Single substitutions in a minibinder against the ribonuclease P protein component

The target is the protein component of ribonuclease P from Gammaproteobacteria.

Target sequence: MPVPLARFDKSRRLLKAAEFQAVFDKAHYKVGHQHFLVLATRNPLGHPRLGLVIGKKNIRRAVKRNRIKRVVRDTFRLSNPSLDSLDIIFLARKGFDTLLPSQQTTIMRDTWQRLARKVERE

Starting binder sequence: SLSPEERHQATITAFKMILVVEQFIAFFNDGGSLSDLSGEEMREIDREAERRAREHPEDVEVELVQ

The predicted pose of the binder on its target:
């Protein structure tokens, strides 16, 4: 039976502030790139939680920031089940918005696979 | 949804991440953690992150995705 993600299942809500800080402090898995950083740590929940952080000084146009969020969410949702045990933060760095949307998609797919491989080696 | 206090704490954390990455990217590439920074470096980052979160919370977008 699927558990609704709506107002009734607090265990599936996004990272609380303390959990958000913990991913940053204790990131066991890191995937770096010229234009972003992905940090992750295991969670006991059996479903992923994803946080996106975009500084406006890094990516100044709102349309670009919104597209990046969509690409990151969409590629993550369709990614490897090994990521289901992780709390994850995506941090945009300067320049990610200079890539074509298709390039952003390809890179993020590769990134999620690289993360999954790191998780599976353990 | 997040309470105002939870949103504020998440914003502080987001600015900390940006500040650490801007100042210490080699540190993250080497597998470092926040505990590896000196106490004074971290206190200054904390103060600046709290200031930005108070004065310019709109300068960072934080989306916590289910």
């Amino acid at each position: 039976m699927p558990v609704p993600l709506a107002r009734f299942d607090k265990s599936r809500r996004l990272l609380k502030a303390a959990e958000f800080q913990a991913v940053f402090d204790k990131a066991h898995y890191k995937v770096g790139h010229q234009h972003f950083l992905v940090l992750a740590t295991r969670n006991p929940l059996g479903h992923p939680r994803l946080g996106l952080v975009i500084g406006k000084k890094n990516i100044r146009r709102a349309v670009k920031r919104n597209r990046i969020k969509r690409v990151v969410r969409d590629t993550f949702r369709l990614s490897n089940p090994s990521l289901d045990s992780l709390d994850i933060i995506f941090l945009a760095r300067k320049g990610f918005d200079t890539l074509l949307p298709s390039q952003q998609t390809t890179i993020m797919r590769d990134t999620w696979q690289r993360l999954a491989r790191k998780v599976e080696r353990e | 949804s997040l309470s105002p206090e939870e949103r504020h704490q998440a914003t502080i954390t987001a600015f900390k991440m940006i500040l650490v990455v801007e100042q210490f990217i080699a540190f993250f590439n080497d597998g470092g953690s926040l505990s590896d920074l000196s106490g004074e470096e971290m206190r200054e980052i904390d103060r600046e992150a709290e200031r930005r979160a108070r004065e310019h919370p709109e300068d960072v977008e934080v989306e916590l995705v289910q």

All structures and binding outcomes here come from computation, and none is measured.

With Ala14Val in the binder's first helix, predicted affinity falls sharply below that of the starting design. Alanine rests against target Val53, and valine keeps that contact, while binder Ala10 replaces Gln9 against target Ala17. A branched side chain may fit poorly here, though the contacts do not explain so large a loss. The starting design remains the incumbent, the best candidate so far and the basis for the next substitution.

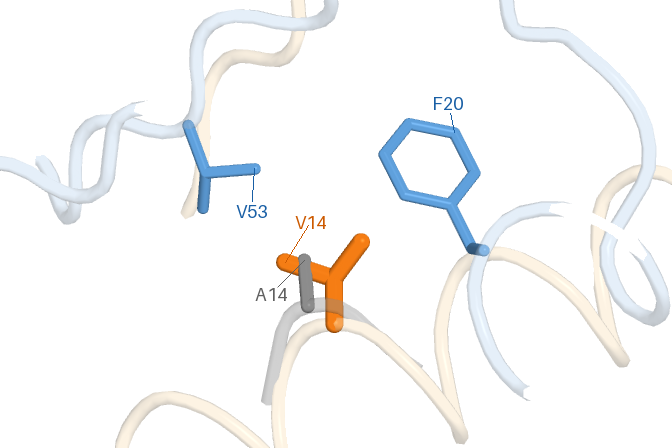
Ala14Val near target Phe20 and Val53, with the old side chain in gray, the new one in orange and target residues in blue. Dashes in these pictures mark polar contacts in a single prediction; the text follows the consensus of the predictions, so the two can differ.

Glu61Trp, in the binder's strand, is predicted to impair binding. Glutamate lies against target Lys56, Arg65 and Lys69 and forms salt bridges with the last two. Tryptophan keeps the backbone hydrogen bond to target Ile54, but its side chain packs only against Lys69, and binder Glu58 loses its backbone hydrogen bond to target Lys56. Added bulk apparently cannot replace the charge pairing.

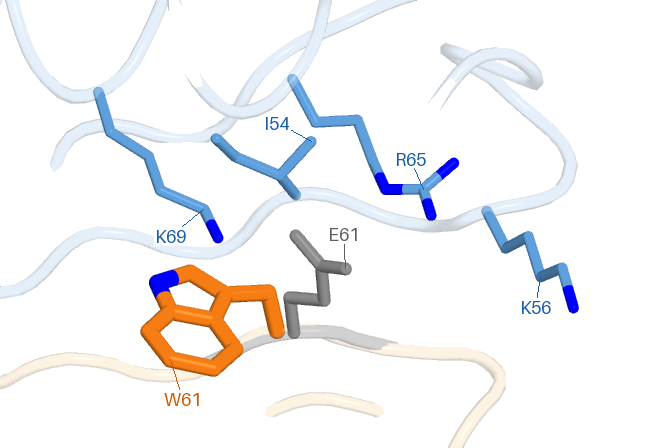
Glu61Trp with target Ile54, Lys56, Arg65 and Lys69.

Upon the substitution Glu61Arg, the complex is expected to form far less readily than with the incumbent. The backbone bond to target Ile54 survives, but the salt bridges at this position disappear and a positive charge now sits close to target Lys69. Binder Glu63 gains a salt bridge with that lysine, while binder Phe28 loses its packing against target Leu37. Exchanging attraction for repulsion is the likely reason for the large penalty.

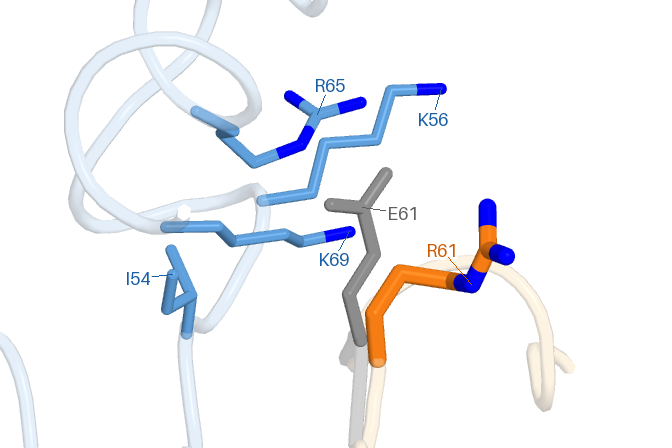
Glu61Arg with target Ile54, Lys56, Arg65 and Lys69.

The model output for Glu61Ser is impaired binding. Serine preserves the backbone pairing with target Ile54 and hydrogen-bonds to target Lys69, but gives up glutamate's packing and salt bridges. A short, neutral side chain seems an inadequate partner for this basic patch, and the incumbent keeps Glu61.

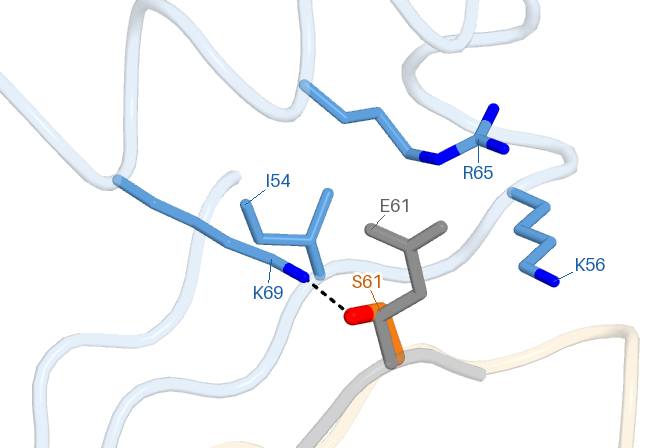
Glu61Ser with target Ile54, Lys56, Arg65 and Lys69.

In this binder, Ala14Ile reduces predicted binding. Although larger than alanine, isoleucine only grazes target Val53, and binder Gln9 loses contact with target Ala17. The first helix may seat less well with a bulky residue here. The penalty is smaller than for valine, however, so size alone does not account for the results.

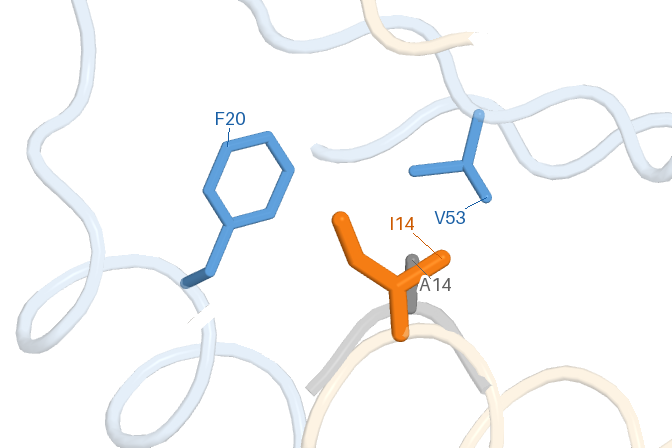
Ala14Ile near target Phe20 and Val53.

With Ala14Arg, affinity for the target is expected to decrease greatly. Whereas alanine sits against target Val53, this candidate cannot be placed reliably on the target, so its contacts are unknown. A long, charged side chain is plausibly hard to accommodate at a close hydrophobic contact. The incumbent retains Ala14.

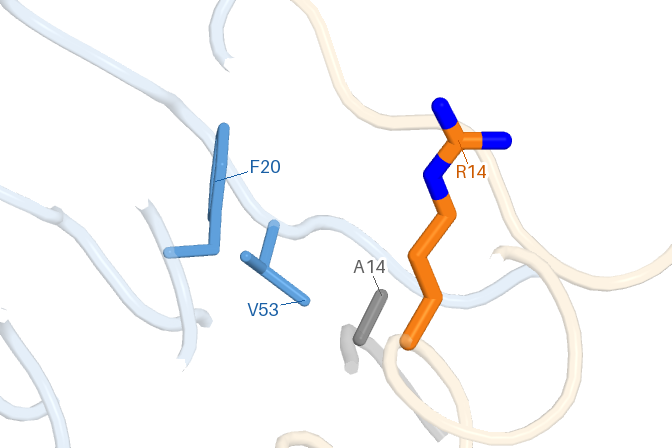
Ala14Arg, drawn with target Phe20 and Val53.

Val20Trp, farther along the first helix, hardly moves predicted binding. Valine and tryptophan both lean on target Phe24, and the candidate adds a distant hydrogen bond from binder Gln66 to the backbone of target Arg12. The position appears to have room for a large ring without benefiting from it, and the substitution is not carried forward.

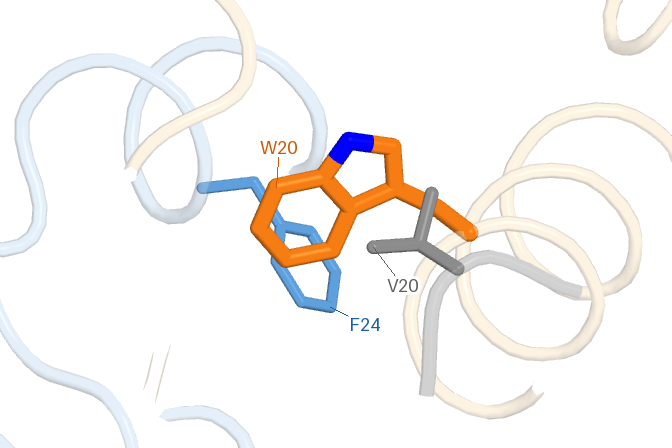
Val20Trp beside target Phe24.

Upon the substitution Leu34Asp, in the loop between the binder's helices, the modelled complex forms about as readily as before. Leucine contacts target Phe24 and Asp25, whereas aspartate finds no lasting partner. Binder Gly32 also loses its backbone hydrogen bond to target Lys30. These contacts apparently contribute little in this setting, and the incumbent is unchanged.

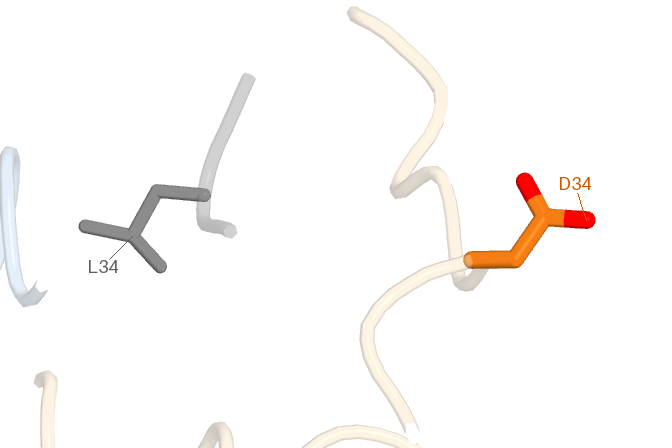
Leu34Asp, with the old binder superimposed on the new pose and no target residue near enough to draw.

For Phe28Ala, in the same loop, the model indicates improved binding. Phenylalanine packs against target Leu37, while alanine only brushes target Gly32, His33, Leu37 and Arg93. The neighboring binder residue, Phe27, now takes up the packing against Leu37 and makes a backbone hydrogen bond to target Lys30, although binder Gln9 loses contact with target Ala17. Removing one ring may let the loop settle into a better arrangement. This candidate becomes the incumbent.

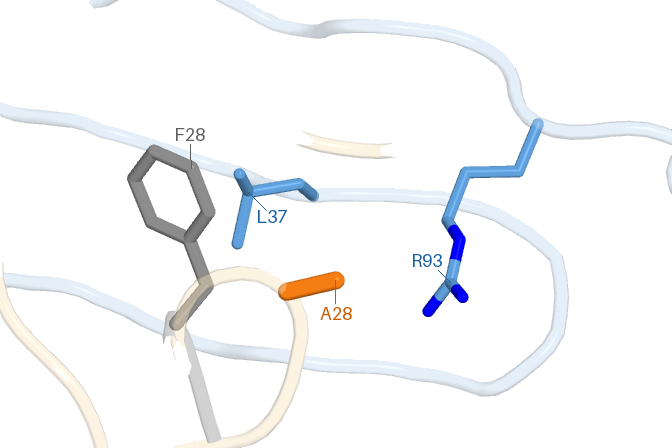
Phe28Ala with target Leu37 and Arg93, the old binder superimposed on the new pose.

In the new incumbent, Ile18Met reduces computed binding. Isoleucine, on the first helix, makes only light contact with target Val53, Gly55 and Leu91. Methionine packs more fully against Val53 and Gly55, but the backbone hydrogen bond from binder Phe27 to target Lys30 is lost. The local gain may come at the expense of the loop's fit, and Ile18 stays.

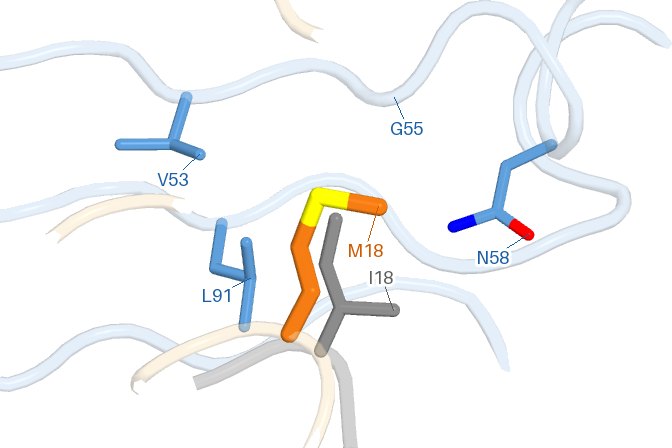
Ile18Met with target Val53, Gly55, Asn58 and Leu91.

With Val60Ala in the binder's strand, affinity is predicted to decrease. Valine skims the target from Val53 through Lys56, whereas alanine reaches only Ile54 and Gly55, again lightly. Binder Ile18 gains packing against target Val53, yet the candidate still trails the incumbent. Valine's light contacts may matter collectively, and its greater preference for strand conformations may also help.

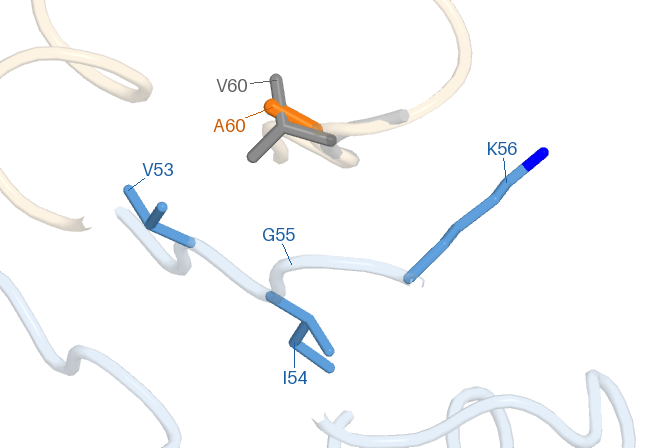
Val60Ala alongside target Val53, Ile54, Gly55 and Lys56.

Glu61Asn, at the next strand position, impairs modelled binding. Asparagine retains the backbone bond to target Ile54 and hydrogen-bonds to target Arg65, but the packing and salt bridges of glutamate are gone. New contacts elsewhere, including a salt bridge from binder Asp30 to target Lys118, do not make up the difference. Together with the tryptophan, arginine and serine candidates, this suggests that the negative charge matters.

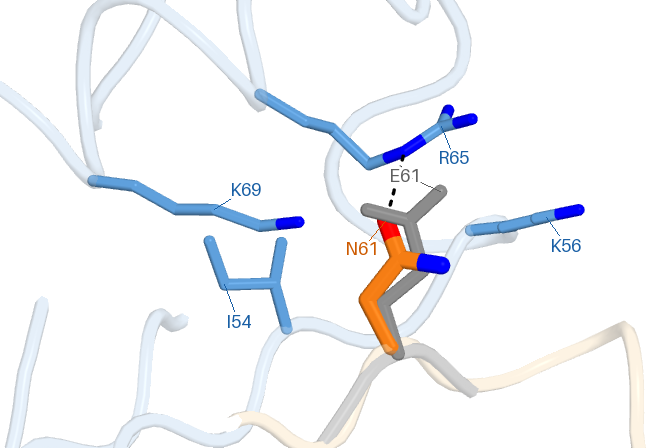
Glu61Asn with target Ile54, Lys56, Arg65 and Lys69.

Upon the loop substitution Ala28Lys, the complex is predicted to form less readily. Alanine's light contacts around target Leu37 and Arg93 vanish, lysine makes no persistent ones of its own, and binder Phe27 loses its backbone hydrogen bond to target Lys30. Since both lysine and phenylalanine fare worse than alanine, a small side chain probably suits this part of the loop. Ala28 is retained.

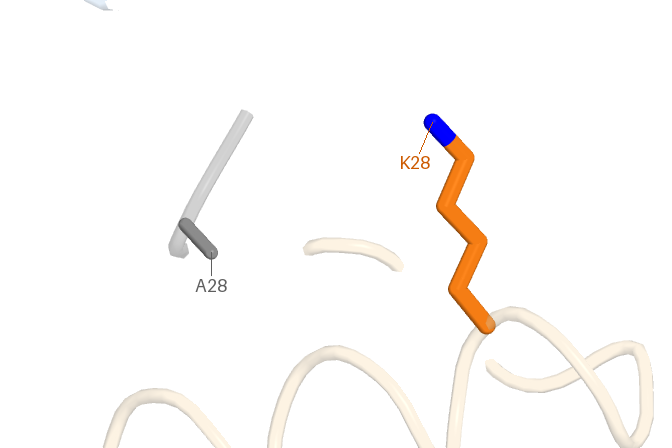
Ala28Lys, with the old binder overlaid on the new pose and no target residue within drawing range.

The model output for Asp30Glu, also in the loop, is improved binding. Aspartate hydrogen-bonds to the backbone of target Gly32, whereas glutamate forms a salt bridge with target Lys118. Binder Ile18 also gains packing against target Val53. The charge is unchanged, so the extra methylene group probably helps by bringing the carboxylate within easier reach of the lysine. This candidate, carrying Phe28Ala and Asp30Glu, becomes the incumbent.

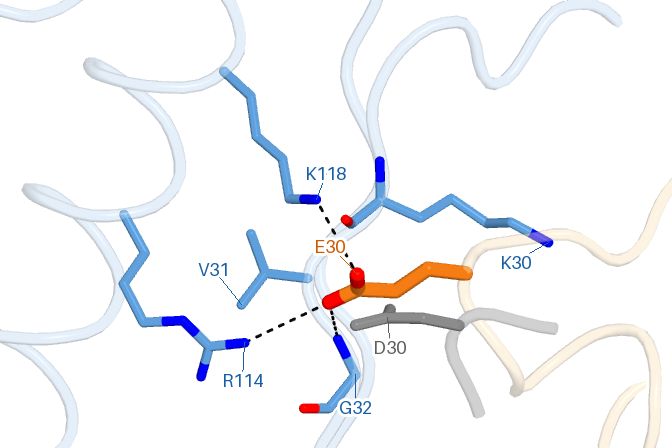
Asp30Glu with target Lys30, Val31, Gly32, Arg114 and Lys118.

In this binder, Ile25Pro boosts predicted binding. Isoleucine, in the loop after the first helix, has no stable contact with the target, and proline only just reaches target Arg93. Binder Ala28, however, now packs against target Leu37. Proline restricts the backbone and may favor a loop shape that fits the target, an indirect effect that the contacts cannot confirm. The substitution joins the previous two in the incumbent.

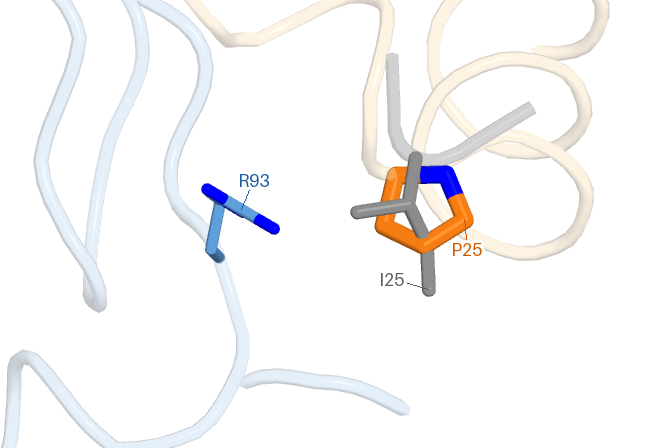
Ile25Pro near target Arg93.

With Arg52Leu in the second helix, affinity is expected to stay about level with the incumbent's. Arginine lies close to the like charge of target Lys57. Leucine removes that pairing without making a lasting contact, and binder Glu63 gains packing against target Arg73. Any repulsion from arginine appears mild, perhaps because solvent screens it, and the substitution is not adopted.

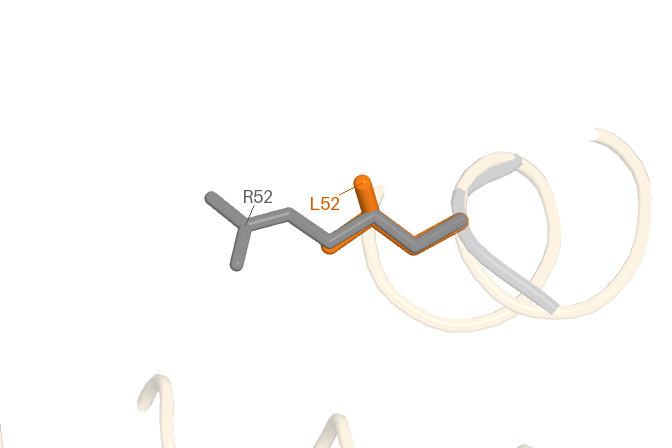
Arg52Leu, with no target residue close enough to be shown.

Ala10Gln, on the first helix, leaves modelled binding essentially where it is. Both side chains rest against target Phe20, and no other contact changes. Binder position 10 seems to have more room than position 14, but glutamine adds no new interaction and the incumbent keeps alanine.

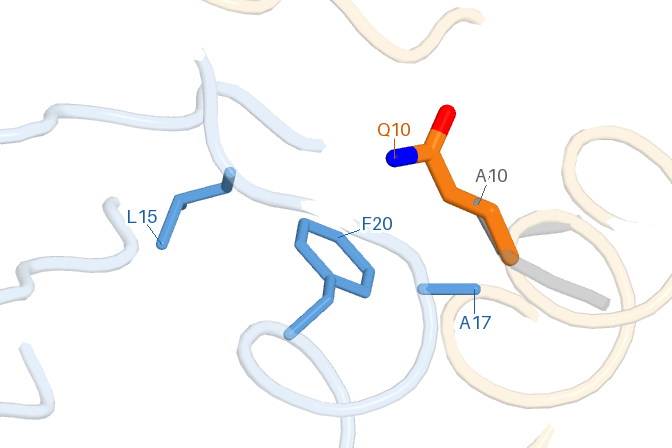
Ala10Gln with target Leu15, Ala17 and Phe20.

Upon the substitution Asp59Gln, just before the binder's strand, the complex is expected to form about as readily. Either residue makes a backbone-to-backbone hydrogen bond with target Lys56. That bond does not use the side chain, which probably explains why losing this negative charge is tolerated. The incumbent stands.

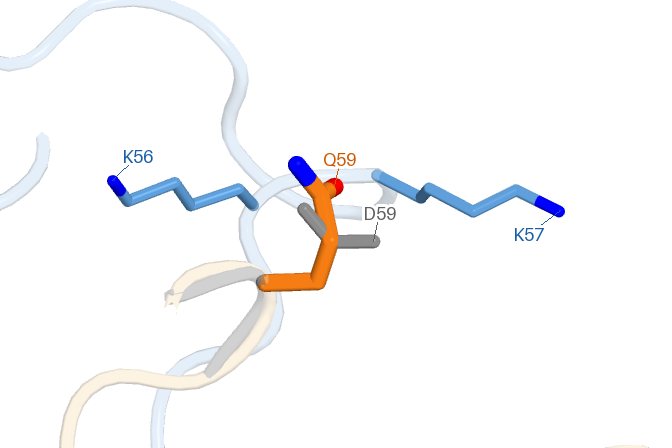
Asp59Gln near target Lys56 and Lys57.

For Ser1Asn, the model indicates largely unaltered binding. Serine and asparagine each make only glancing contact with target Leu14, consistent with a peripheral role for the binder's amino terminus. The substitution is not carried forward.

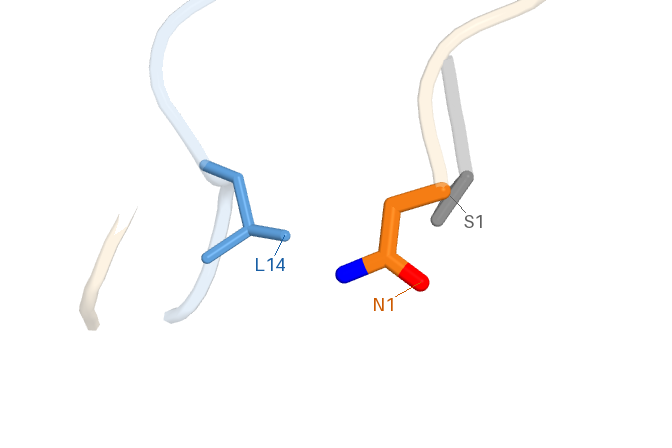
Ser1Asn near target Leu14.

The best candidate overall carries Ile25Pro, Phe28Ala and Asp30Glu, all in the loop between the helices. Its predicted binding is far better than that of the starting design, and its interface is modelled with confidence.

Final binder sequence: SLSPEERHQATITAFKMILVVEQFPAFANEGGSLSDLSGEEMREIDREAERRAREHPEDVEVELVQ

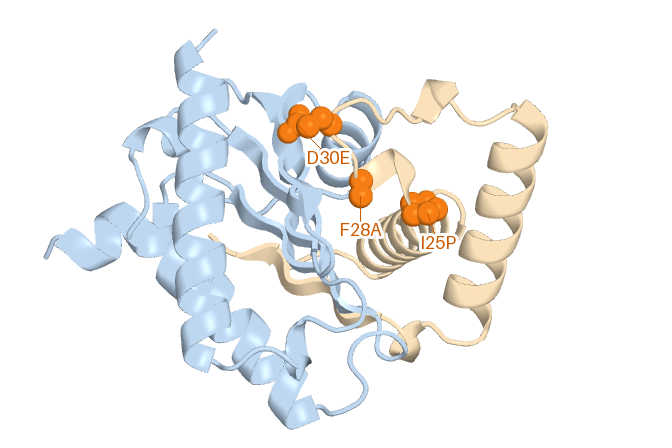
The whole final complex, with the target in pale blue, the binder in pale orange and the side chains introduced by Ile25Pro, Phe28Ala and Asp30Glu as orange spheres.

The predictions favor a binder that pairs a strand with the target's own and covers the adjacent hydrophobic surface with a helix. Binder Glu61, Glu63 and Val65 make backbone hydrogen bonds with target Ile54, Leu52 and Leu50, respectively, while binder Val62 and Leu64 lie against target Phe20. Acidic side chains complement the nearby basic residues, with binder Glu61 bridging to target Arg65 and Lys69, and binder Glu63 to target Arg73. Glutamate outperforms every alternative tried at binder position 61, and valine is preferred to alanine at position 60.

On the first helix, binder Thr13 hydrogen-bonds to target Gln21, Met17 covers target Phe20, Phe24 and Ile89, and Val21 meets target Leu91 and Arg93, although no candidate tests these three positions. Against target Val53, the predictions favor a small alanine at binder position 14 and isoleucine over methionine at position 18. In the binder's loop they favor proline at 25, alanine at 28 and a glutamate at 30 that reaches target Lys118, with binder Phe27 resting on target Phe24, Leu37 and Leu39.

The substitutions tried at binder positions 1, 10, 20, 34, 52 and 59 make little predicted difference. The changes to avoid, on these predictions, are larger side chains at binder positions 14 and 28 and loss of the negative charge at 61, with valine or arginine at 14 and arginine at 61 the most costly.